# Editing a nanobody against a cupin-domain protein

The target is the cupin type-2 domain-containing protein from *Gluconobacter wancherniae*.

Target sequence: MRALFVSIVALSAPALAHAQHLDASKVSVIHPKSGVDMQELLGQGAALNSARQSIARFSIAPGTEYPESYNRASEEIFIVIAGRGTVWLDGKAQSLNTGDLVKIAPGVRHKVRADANVALSFYAISAPPFRPDDYVQTH

Starting nanobody, numbered sequentially along the chain: EVQLVESGGGLVQPGGSLRLSCAASGGTFSSEAWGWFRQAPGKEREFVAAIRWSGGTTAYADSVKGRFTISADNSKNTAYLQMNSLKPEDTAVYYCAKFTLHMLFDWGQGTLVTVSS

In silico complex, binder last:
């Protein structure tokens, strides 16, 4: 499957230097659901432009659950950068601690919840890059 | 949260034109894209066109280049798909989506386009 934006990106911007460094504190925070914050860090048209993968940073408020989903084709990796929580992989719970990695193969249902008393922050990496027609929310 | 409503589908003869609309309620504008996708019976959903909210950069599937044009009116929180020179193989349910680089906000319920002689 080819990336959605591959054919048009390179010539429309003064990105001749092709940014190689990002101060994430300057990236806008998006609030896609109550208690869920995210930043788009790397990918097609992001501050770090890439056609090979996408990276977002998530912060999930204490006791909040990010809805269950799976990707049809992309492999996803979570890297826990702060806090504690739980991930379910095809319904099987696994504790998350700072520094943990989670590999999520295509088709694996996954959801994440922050612990009741502490926020959970993680990077989410998708390869190939995220596409809306690859993403299936189940709950 | 964002809700998406497609409209403008219908029955059209080959060579004809239709304009699809996708109205979003709610949502914010930072680092978002609009996309149009379609699904014919028995087939997987496929990409048709996308436009980035900022900058207006567009992308099209090869099968629709030169015939379809995506646009957006950000003040009305609405995306459009102008479909010209329609062919029977364009028959499908057309979905719009609003998404980020890692998350889909929503799919619409779809609007049926039938191209038949």
């Amino acid at each position: 499957m080819r990336a959605l934006f591959v054919s048009i990106v390179a010539l429309s911007a003064p990105a001749l230097a092709h940014a190689q460094h990002l101060d994430a504190s300057k990236v806008s925070v998006i609030h896609p659901k109550s208690g869920v914050d995210m930043q788009e860090l790397l990918g097609q048209g992001a501050a770090l432009n890439s056609a090979r993968q996408s990276i977002a940073r998530f912060s999930i408020a204490p006791g909040t659950e990010y809805p269950e989903s799976y990707n049809r084709a992309s492999e996803e990796i979570f890297i826990v950068i702060a806090g504690r929580g739980t991930v379910w992989l095809d319904g099987k719970a696994q504790s998350l601690n700072t520094g943990d990695l989670v590999k999520i193969a295509p088709g694996v249902r996954h959801k994440v919840r922050a612990d009741a008393n502490v926020a959970l922050s993680f990077y989410a990496i998708s390869a190939p890059p995220f596409r809306p027609d690859d993403y299936v929310q189940t709950h | 949260e964002v809700q998406l409503v497609e409209s403008g589908g219908g029955l059209v003869q080959p060579g004809g034109s239709l304009r699809l609309s996708c109205a979003a309620s709610g949502g914010t504008f930072s680092s978002e894209a609009w996309g149009w996708f379609r699904q014919a019976p028995g087939k997987e959903r496929e990409f048709v066109a996308a436009i980035r909210w900022s900058g207006g950069t567009t992308a099209y599937a090869d099968s629709v280049k030169g015939r379809f044009t995506i646009s957006a009116d950000n003040s009305k929180n609405t995306a459009y798909l102008q479909m010209n020179s329609l062919k029977p193989e364009d028959t499908a349910v057309y979905y719009c989506a609003k998404f980020t680089l890692h998350m889909l906000f929503d799919w619409g319920q779809g609007t049926l386009v039938t191209v038949s002689s």

Nothing here was measured in a binding experiment: the structures and the effect of every edit are computed.

## 1. L101Y

The first mutant changed one residue in the nanobody's third binding loop, CDR3. Leu101, a medium-sized greasy side chain, became tyrosine, which is larger, aromatic and able to hydrogen bond. The model gave the starting nanobody no dependable placement on the target, so we could not say what Leu101 touched.

The modelled interface stayed about level, and the working design kept Leu101. Tyr101 had no dependable placement either, so the contacts offered no explanation.

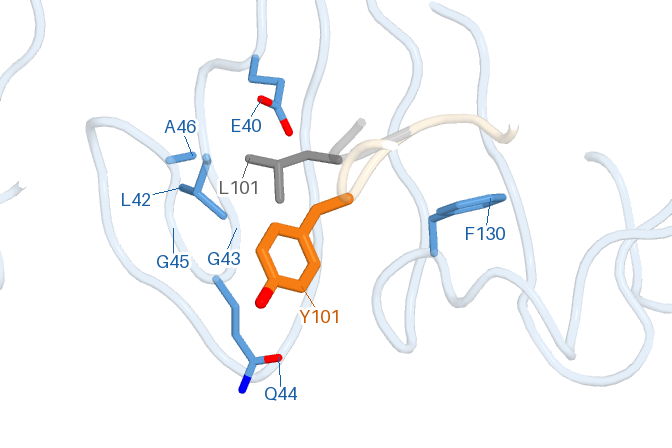
Close-up of L101Y, with the old side chain in gray, the new one in orange and the target's Glu40, Leu42, Gly43, Gln44, Gly45, Ala46 and Phe130 in blue. Throughout, dashed lines are the polar contacts of just the one model drawn; some don't hold up in repeat predictions, and the text doesn't count them.

## 2. M103G

Two positions further along CDR3, Met103 became glycine. This removed a long, flexible, greasy side chain and left only backbone. Again, the old residue's contacts could not be read.

The modelled interface improved, and M103G was carried into the working design. Gly103 itself only grazed the target's Phe130 and Tyr135. Perhaps the gain came from the space and flexibility that glycine gives a loop, rather than from any contact of its own.

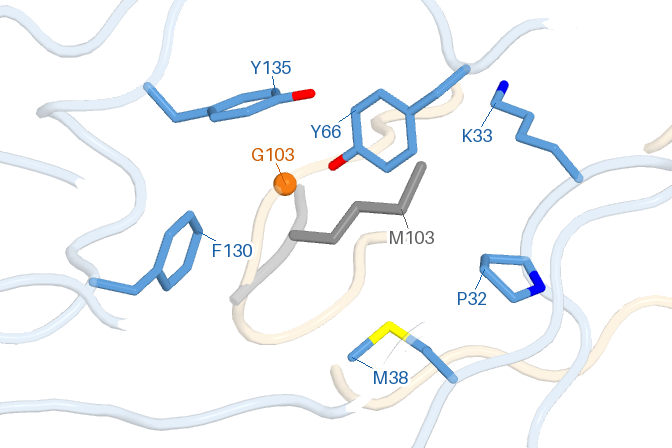
Close-up of M103G, with the target's Pro32, Lys33, Met38, Tyr66, Phe130 and Tyr135.

## 3. R52W + L101N

With Gly103 in place, contacts could be read. In CDR2, the nanobody's Arg52 formed a salt bridge with the target's Glu40, and its side chain hydrogen bonded to the backbone of Gly45. In CDR3, Leu101 lay against the same Glu40, a greasy side chain beside a charged one. This mutant made the first tryptophan and the second asparagine.

The modelled interface neither improved nor deteriorated clearly, so neither edit was kept. The pose shifted. Trp52 now lay against the target's Pro132, while Asn101 bonded to Glu40 through both backbone and side chain, and its side chain also reached the backbone of Gln44. Against that, the salt bridges from the nanobody's Arg52 to Glu40 and from its Glu44 to the target's Arg72 were gone. New polar contacts may simply have offset lost ones.

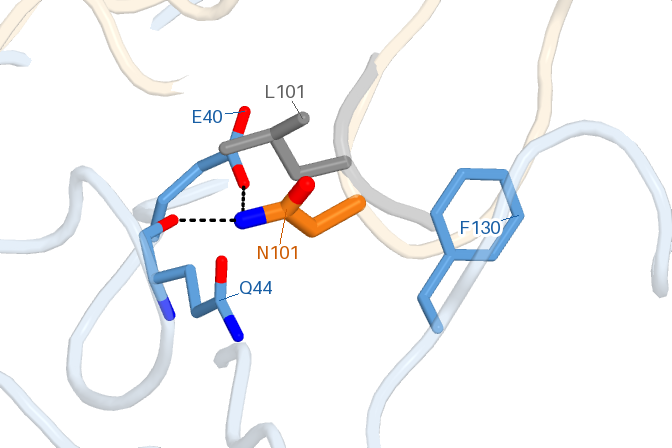
Close-up of L101N, with the target's Glu40, Gln44 and Phe130.

## 4. R52T + F99L + G103S + L104F

This mutant made four edits. Arg52 held the target's Glu40 and Gly45 as before. In CDR3, Phe99 lay against Phe130 and Pro132, Gly103 grazed Phe130 and Tyr135, and Leu104 sat among Pro32, Lys33, Phe58, Tyr66 and Pro67, with a backbone hydrogen bond to Tyr135. The edits shortened and uncharged position 52, took the ring from 99, added a small polar group at 103 and put a ring at 104.

The modelled interface deteriorated, and the working design stayed as it was. No dependable placement remained, so new contacts could not be read. Loss of the positive charge facing Glu40 may have contributed, but four simultaneous edits cannot be separated.

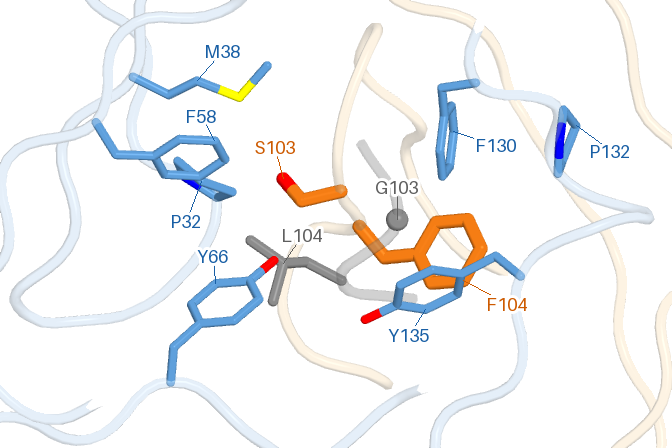
Close-up of L104F and G103S, with the target's Pro32, Met38, Phe58, Tyr66, Phe130, Pro132 and Tyr135.

## 5. E32H + R52K + H102L + G103W

Glu32, in CDR1, touched the target's Ile30 and Glu40, and its negative charge sat close to Glu40's own. Here it became histidine. Arg52 became lysine, keeping its positive charge. His102, in CDR3, lay against Ala56, Phe58 and Ala124 and became leucine, while Gly103, at its light contact with Phe130 and Tyr135, became tryptophan.

The modelled interface deteriorated, and nothing was carried forward. The model lost its dependable placement. One possible reason is bulk: tryptophan is the largest side chain, and it replaced the smallest residue. The other edits could equally have mattered.

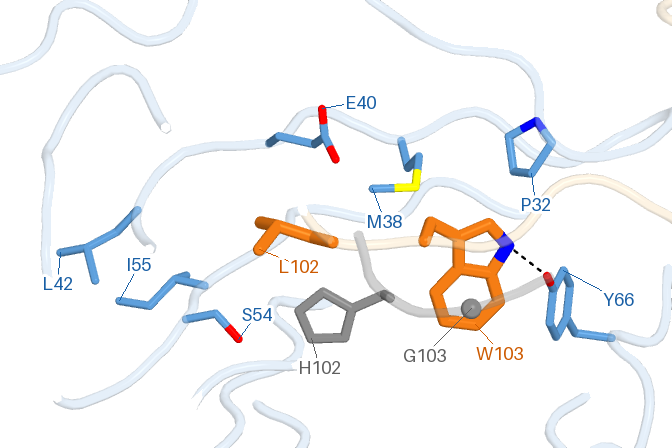
Close-up of H102L and G103W, with the target's Pro32, Met38, Glu40, Leu42, Ser54, Ile55 and Tyr66.

## 6. S30N + R52N + L101K + L104E

Ser30, in CDR1, grazed the target's Ile30, His31 and Pro32, and became asparagine. Arg52, paired with Glu40, also became asparagine. Leu101, lying against Glu40, became lysine. Leu104, in its largely greasy surroundings around Pro32, Phe58, Tyr66 and Pro67, became glutamate.

The modelled interface deteriorated greatly, and the working design was unchanged. No new contacts could be read with confidence. The likeliest suspect is Glu104, since a charged group is poorly suited to greasy surroundings, although the mutant does not isolate it.

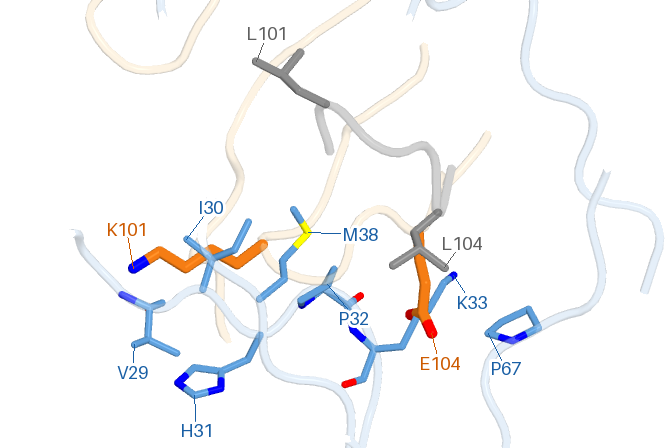
Close-up of L104E and L101K, with the mutant laid onto the earlier design's pose, and the target's Val29, Ile30, His31, Pro32, Lys33, Met38 and Pro67.

## 7. S30T + R52K + F99Q + G103W

Ser30, at the edge near the target's Ile30, His31 and Pro32, became threonine, a small change. Arg52 became lysine, Phe99 exchanged its ring against Phe130 and Pro132 for glutamine's polar amide, and Gly103 became tryptophan.

The modelled interface deteriorated greatly, and all four edits were dropped. Again the placement was lost. Glutamine cannot replace phenylalanine's greasy, aromatic surface, which may be part of the reason, but the blame remains shared.

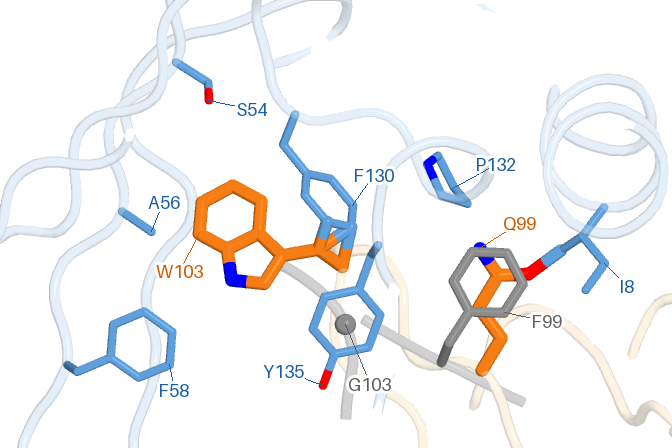
Close-up of G103W and F99Q, with the target's Ile8, Ser54, Ala56, Phe58, Phe130, Pro132 and Tyr135.

## 8. R52W + L104I

Tryptophan returned at position 52, replacing the arginine that paired with the target's Glu40 and bonded to Gly45's backbone. Alongside it, Leu104, set among Pro32, Lys33, Phe58, Tyr66 and Pro67, became isoleucine, which is equally greasy but branched differently.

The modelled interface held about level, and the working design did not change. The pose shifted: Trp52 lay against the target's Arg131 and Pro132, and Ile104 kept only Tyr135. The nanobody's Trp107 gained a side-chain hydrogen bond to Gln137, while its Glu44 lost the salt bridge with Arg72. Greasy contact at 52 may have made up for the lost charge pairing.

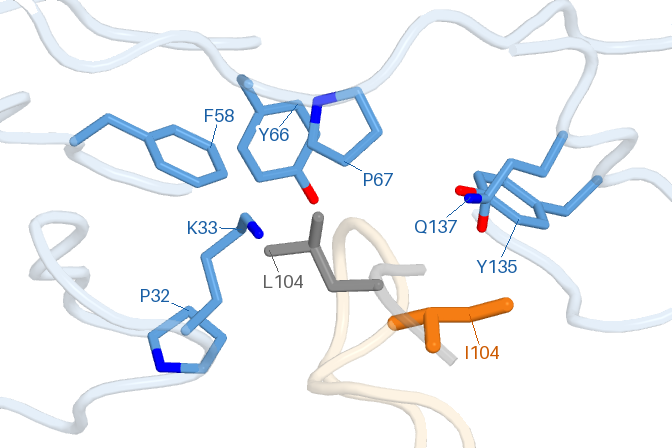
Close-up of L104I, with the target's Pro32, Lys33, Phe58, Tyr66, Pro67, Tyr135 and Gln137.

## 9. L101I

This mutant made a single edit, from Leu101, resting against the target's Glu40, to isoleucine.

The modelled interface was essentially unchanged, and Leu101 stayed. Ile101 still lay against Glu40. The pose moved enough for the nanobody's Ala33 and Arg52 to touch the target's Phe5, and for His102's backbone to hydrogen bond with Tyr66. Leucine and isoleucine are alike in size and greasiness, which fits the small effect.

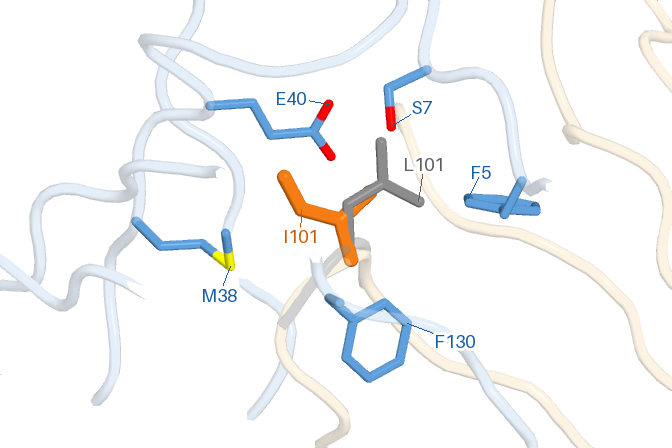
Close-up of L101I, with the target's Phe5, Ser7, Met38, Glu40 and Phe130.

## 10. S30G + E32N + S54R + L101N

Ser30, grazing the target's Ile30, His31 and Pro32, became glycine. Glu32, close to the like-charged Glu40, became neutral asparagine. Ser54, in CDR2 and without a steady contact, became arginine. Leu101, against Glu40, became asparagine.

The modelled interface improved, and all four edits entered the working design. Asn101 bonded to Glu40 through its backbone, and its side chain reached the backbones of the target's Leu42 and Ile55. Ser31's backbone also bonded to Glu40. Asn32 and Arg54 had no steady contacts. Removing a negative charge near Glu40 probably helped, but the edits came as a set, and the credit is shared.

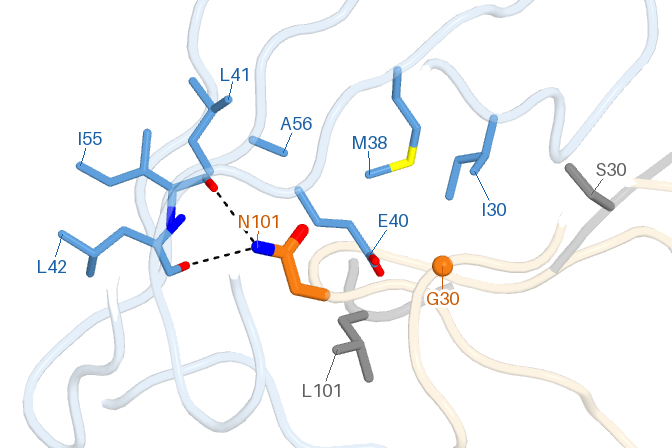
Close-up of L101N and S30G, with the target's Ile30, Met38, Glu40, Leu41, Leu42, Ile55 and Ala56.

## 11. A59F + F99L + T100N + D106E

Ala59, near CDR2's end, grazed the target's Asp133 and became phenylalanine. Phe99, against Phe130 and Pro132, became leucine. Thr100, against Ile30 and Met38, became asparagine. Asp106, which formed a salt bridge with Lys33 and a backbone-to-backbone hydrogen bond with Pro32, became glutamate, with the same charge on a longer side chain.

The modelled interface deteriorated greatly, and the working design kept its residues. No dependable placement survived. Asparagine's polar amide beside Ile30 and Met38 is one plausible cause among four.

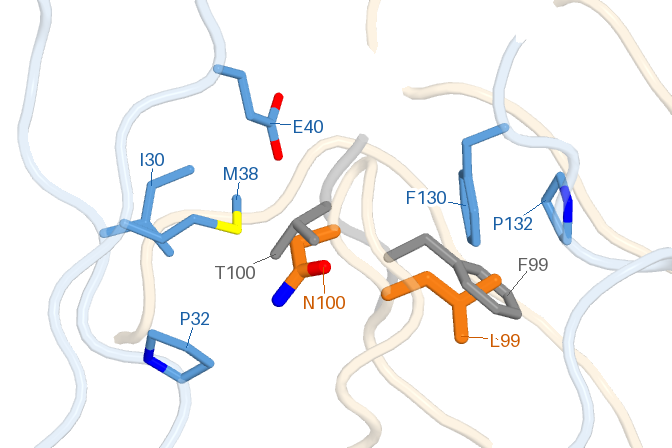
Close-up of T100N and F99L, with the target's Ile30, Pro32, Met38, Glu40, Phe130 and Pro132.

## 12. F105L

Phe105, in CDR3, lay against the target's His31 and Pro32. Leucine kept the greasiness but removed the ring.

The modelled interface deteriorated, and Phe105 was retained. Leu105 still met Pro32 but no longer His31. Nearby, Leu104 lost its backbone hydrogen bond to Lys33, and Asp106 lost its backbone bond with Pro32. The smaller, ringless side chain probably held this part of the loop less well.

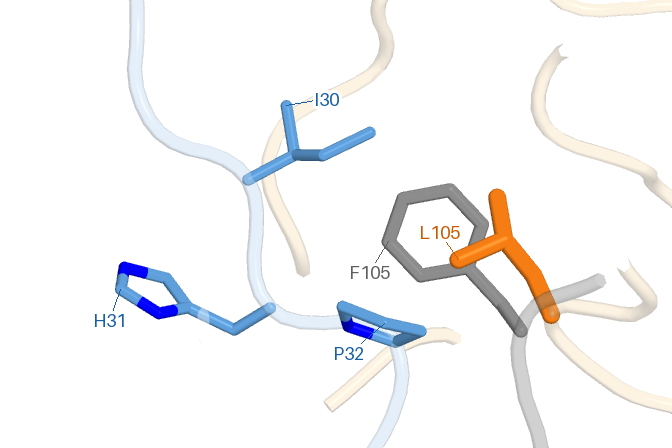
Close-up of F105L, with the target's Ile30, His31 and Pro32.

## 13. L104F

In the working design's present pose, Leu104 lay against the target's Tyr135 and made a backbone hydrogen bond to Lys33. This mutant replaced it with phenylalanine, and nothing else changed.

The modelled interface came out about level, so the edit was not adopted. Phe104 settled among Pro32, Lys33, Val36, Phe58, Tyr66 and Pro67, and the nanobody's Arg52 regained its salt bridge with Glu40. However, Asn101 lost its side-chain bond to Leu42's backbone, and Ser31 its backbone bond to Glu40. The gains and losses may have cancelled.

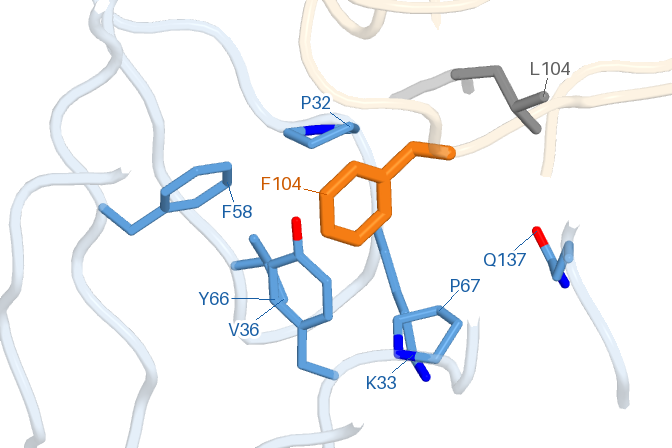
Close-up of L104F, with the target's Pro32, Lys33, Val36, Phe58, Tyr66, Pro67 and Gln137.

## 14. L104P

The same Leu104, with the same contacts to Tyr135 and Lys33, became proline, a compact greasy residue whose ring restricts the backbone.

The modelled interface improved, and L104P joined the working design. Pro104 lay against the target's Pro32, Lys33, Tyr66 and Pro67, and Asn32 gained a side-chain hydrogen bond to Glu40. Phe104 had reached much the same surface without a gain, so contacts alone do not explain this result. Proline's stiffness may have steadied the loop.

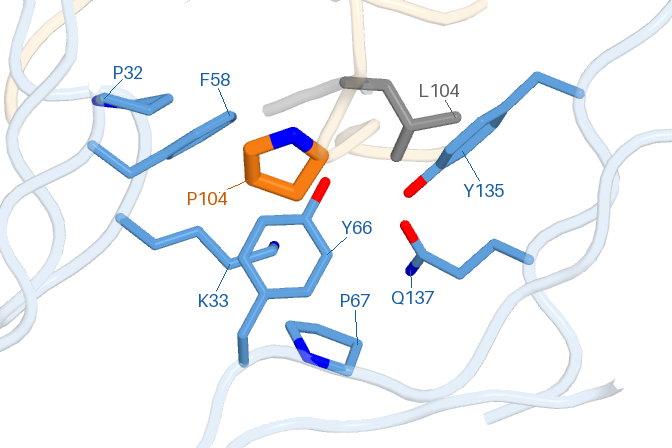
Close-up of L104P, with the target's Pro32, Lys33, Phe58, Tyr66, Pro67, Tyr135 and Gln137.

## 15. W53S + G55I

Both edits fell in CDR2, where neither residue had a steady contact with the target. Trp53, large and aromatic, became small, polar serine. Gly55 became greasy isoleucine.

The modelled interface improved, and both edits were carried forward. Ser53 still touched nothing steadily, and Ile55 only grazed the target's Gly45. Arg52 came to rest against Gln44, and Asn101's side chain bonded to Gln44's backbone, while Asn32 lost its contacts with Glu40. These modest changes do not fully account for the gain, and the pair cannot be divided.

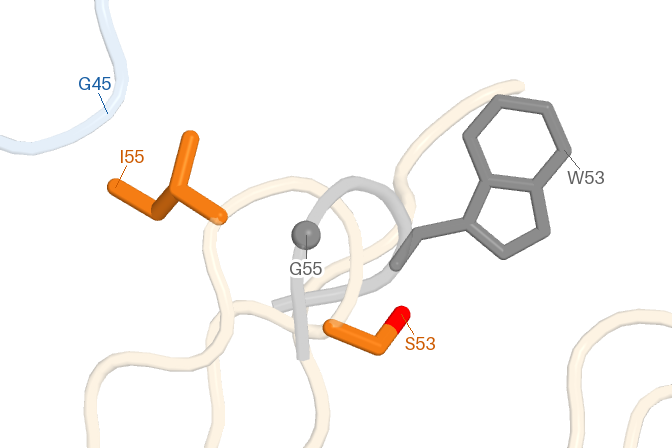
Close-up of G55I and W53S, with the target's Gly45.

## 16. H102M

His102, in CDR3, was by now heavily engaged. Its side chain hydrogen bonded to the target's Ser54 and Glu76 and lay against Ala56, Phe58, Ala124, Ile125 and Ser126, while its backbone bonded to Tyr66. Methionine is similarly sized but cannot form the same side-chain hydrogen bonds.

The modelled interface deteriorated greatly, and His102 stayed. Met102 kept nearly all the surface contacts and added Ile55, but the bonds to Ser54, Glu76 and Tyr66 disappeared. The loss of polar partners is the likely reason.

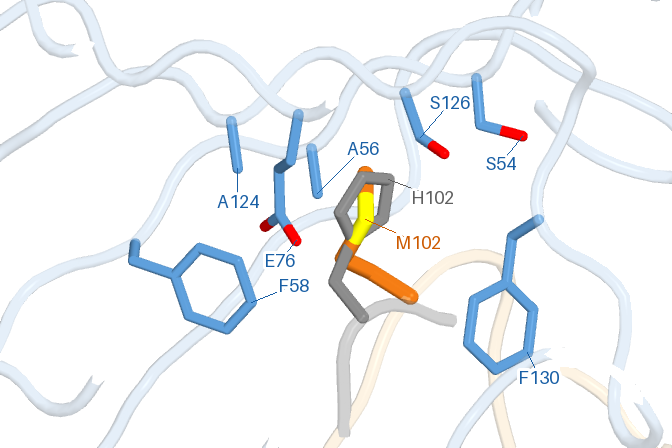
Close-up of H102M, with the target's Ser54, Ala56, Phe58, Glu76, Ala124, Ser126 and Phe130.

## The final design

The best design overall was the one from mutant 15. It carried M103G, S30G, E32N, S54R, L101N, L104P, W53S and G55I, and its predicted interface was far better than the start's, with a confident placement.

Final sequence: EVQLVESGGGLVQPGGSLRLSCAASGGTFGSNAWGWFRQAPGKEREFVAAIRSRIGTTAYADSVKGRFTISADNSKNTAYLQMNSLKPEDTAVYYCAKFTNHGPFDWGQGTLVTVSS

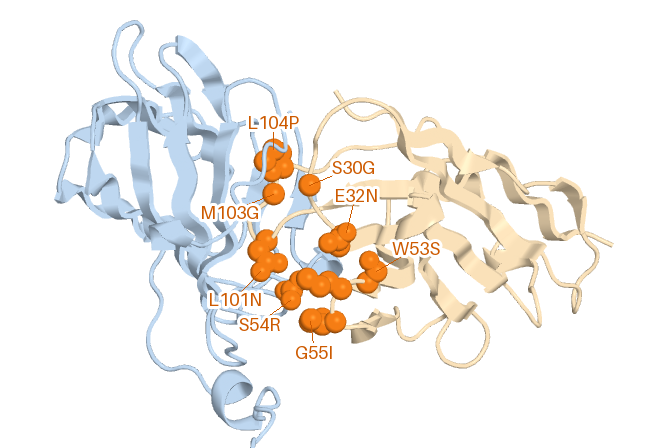
The whole final complex, with the target in pale blue, the nanobody in pale orange and the side chains that differ from the start as orange spheres.

## What this target wants from a binder

The predictions favor a CDR3-led interface. Position 102 gave the clearest lesson: keep histidine, which combines greasy contact with hydrogen bonds to the target's Ser54 and Glu76. Methionine alone cost a great deal, and leucine also appeared in a losing set.

Position 105 favors phenylalanine over leucine, and in the final model it lies against Phe130, Pro132 and Tyr135. Phe99 shares Phe130 and Pro132; its replacements, leucine and glutamine, appeared only in losing sets, so keeping the ring is sensible but unproven.

Position 104 favors proline. Phenylalanine alone brought no gain, and glutamate belonged to a set that fared very badly. Position 103 favors glycine over methionine, while serine and tryptophan there appeared only in losing combinations.

Near the target's Glu40, the predictions favor avoiding extra negative charge and offering hydrogen bonds. Asn101 does this in the final design, though asparagine there first came without a gain and later improved matters only in company. Arg52 is worth keeping with some doubt: lysine, threonine and asparagine all sat in losing sets, yet tryptophan sets held level. Asp106 pairs with the target's Lys33, and Thr100 meets Ile30 and Met38; both were changed only in one failed set, so caution is the fair advice.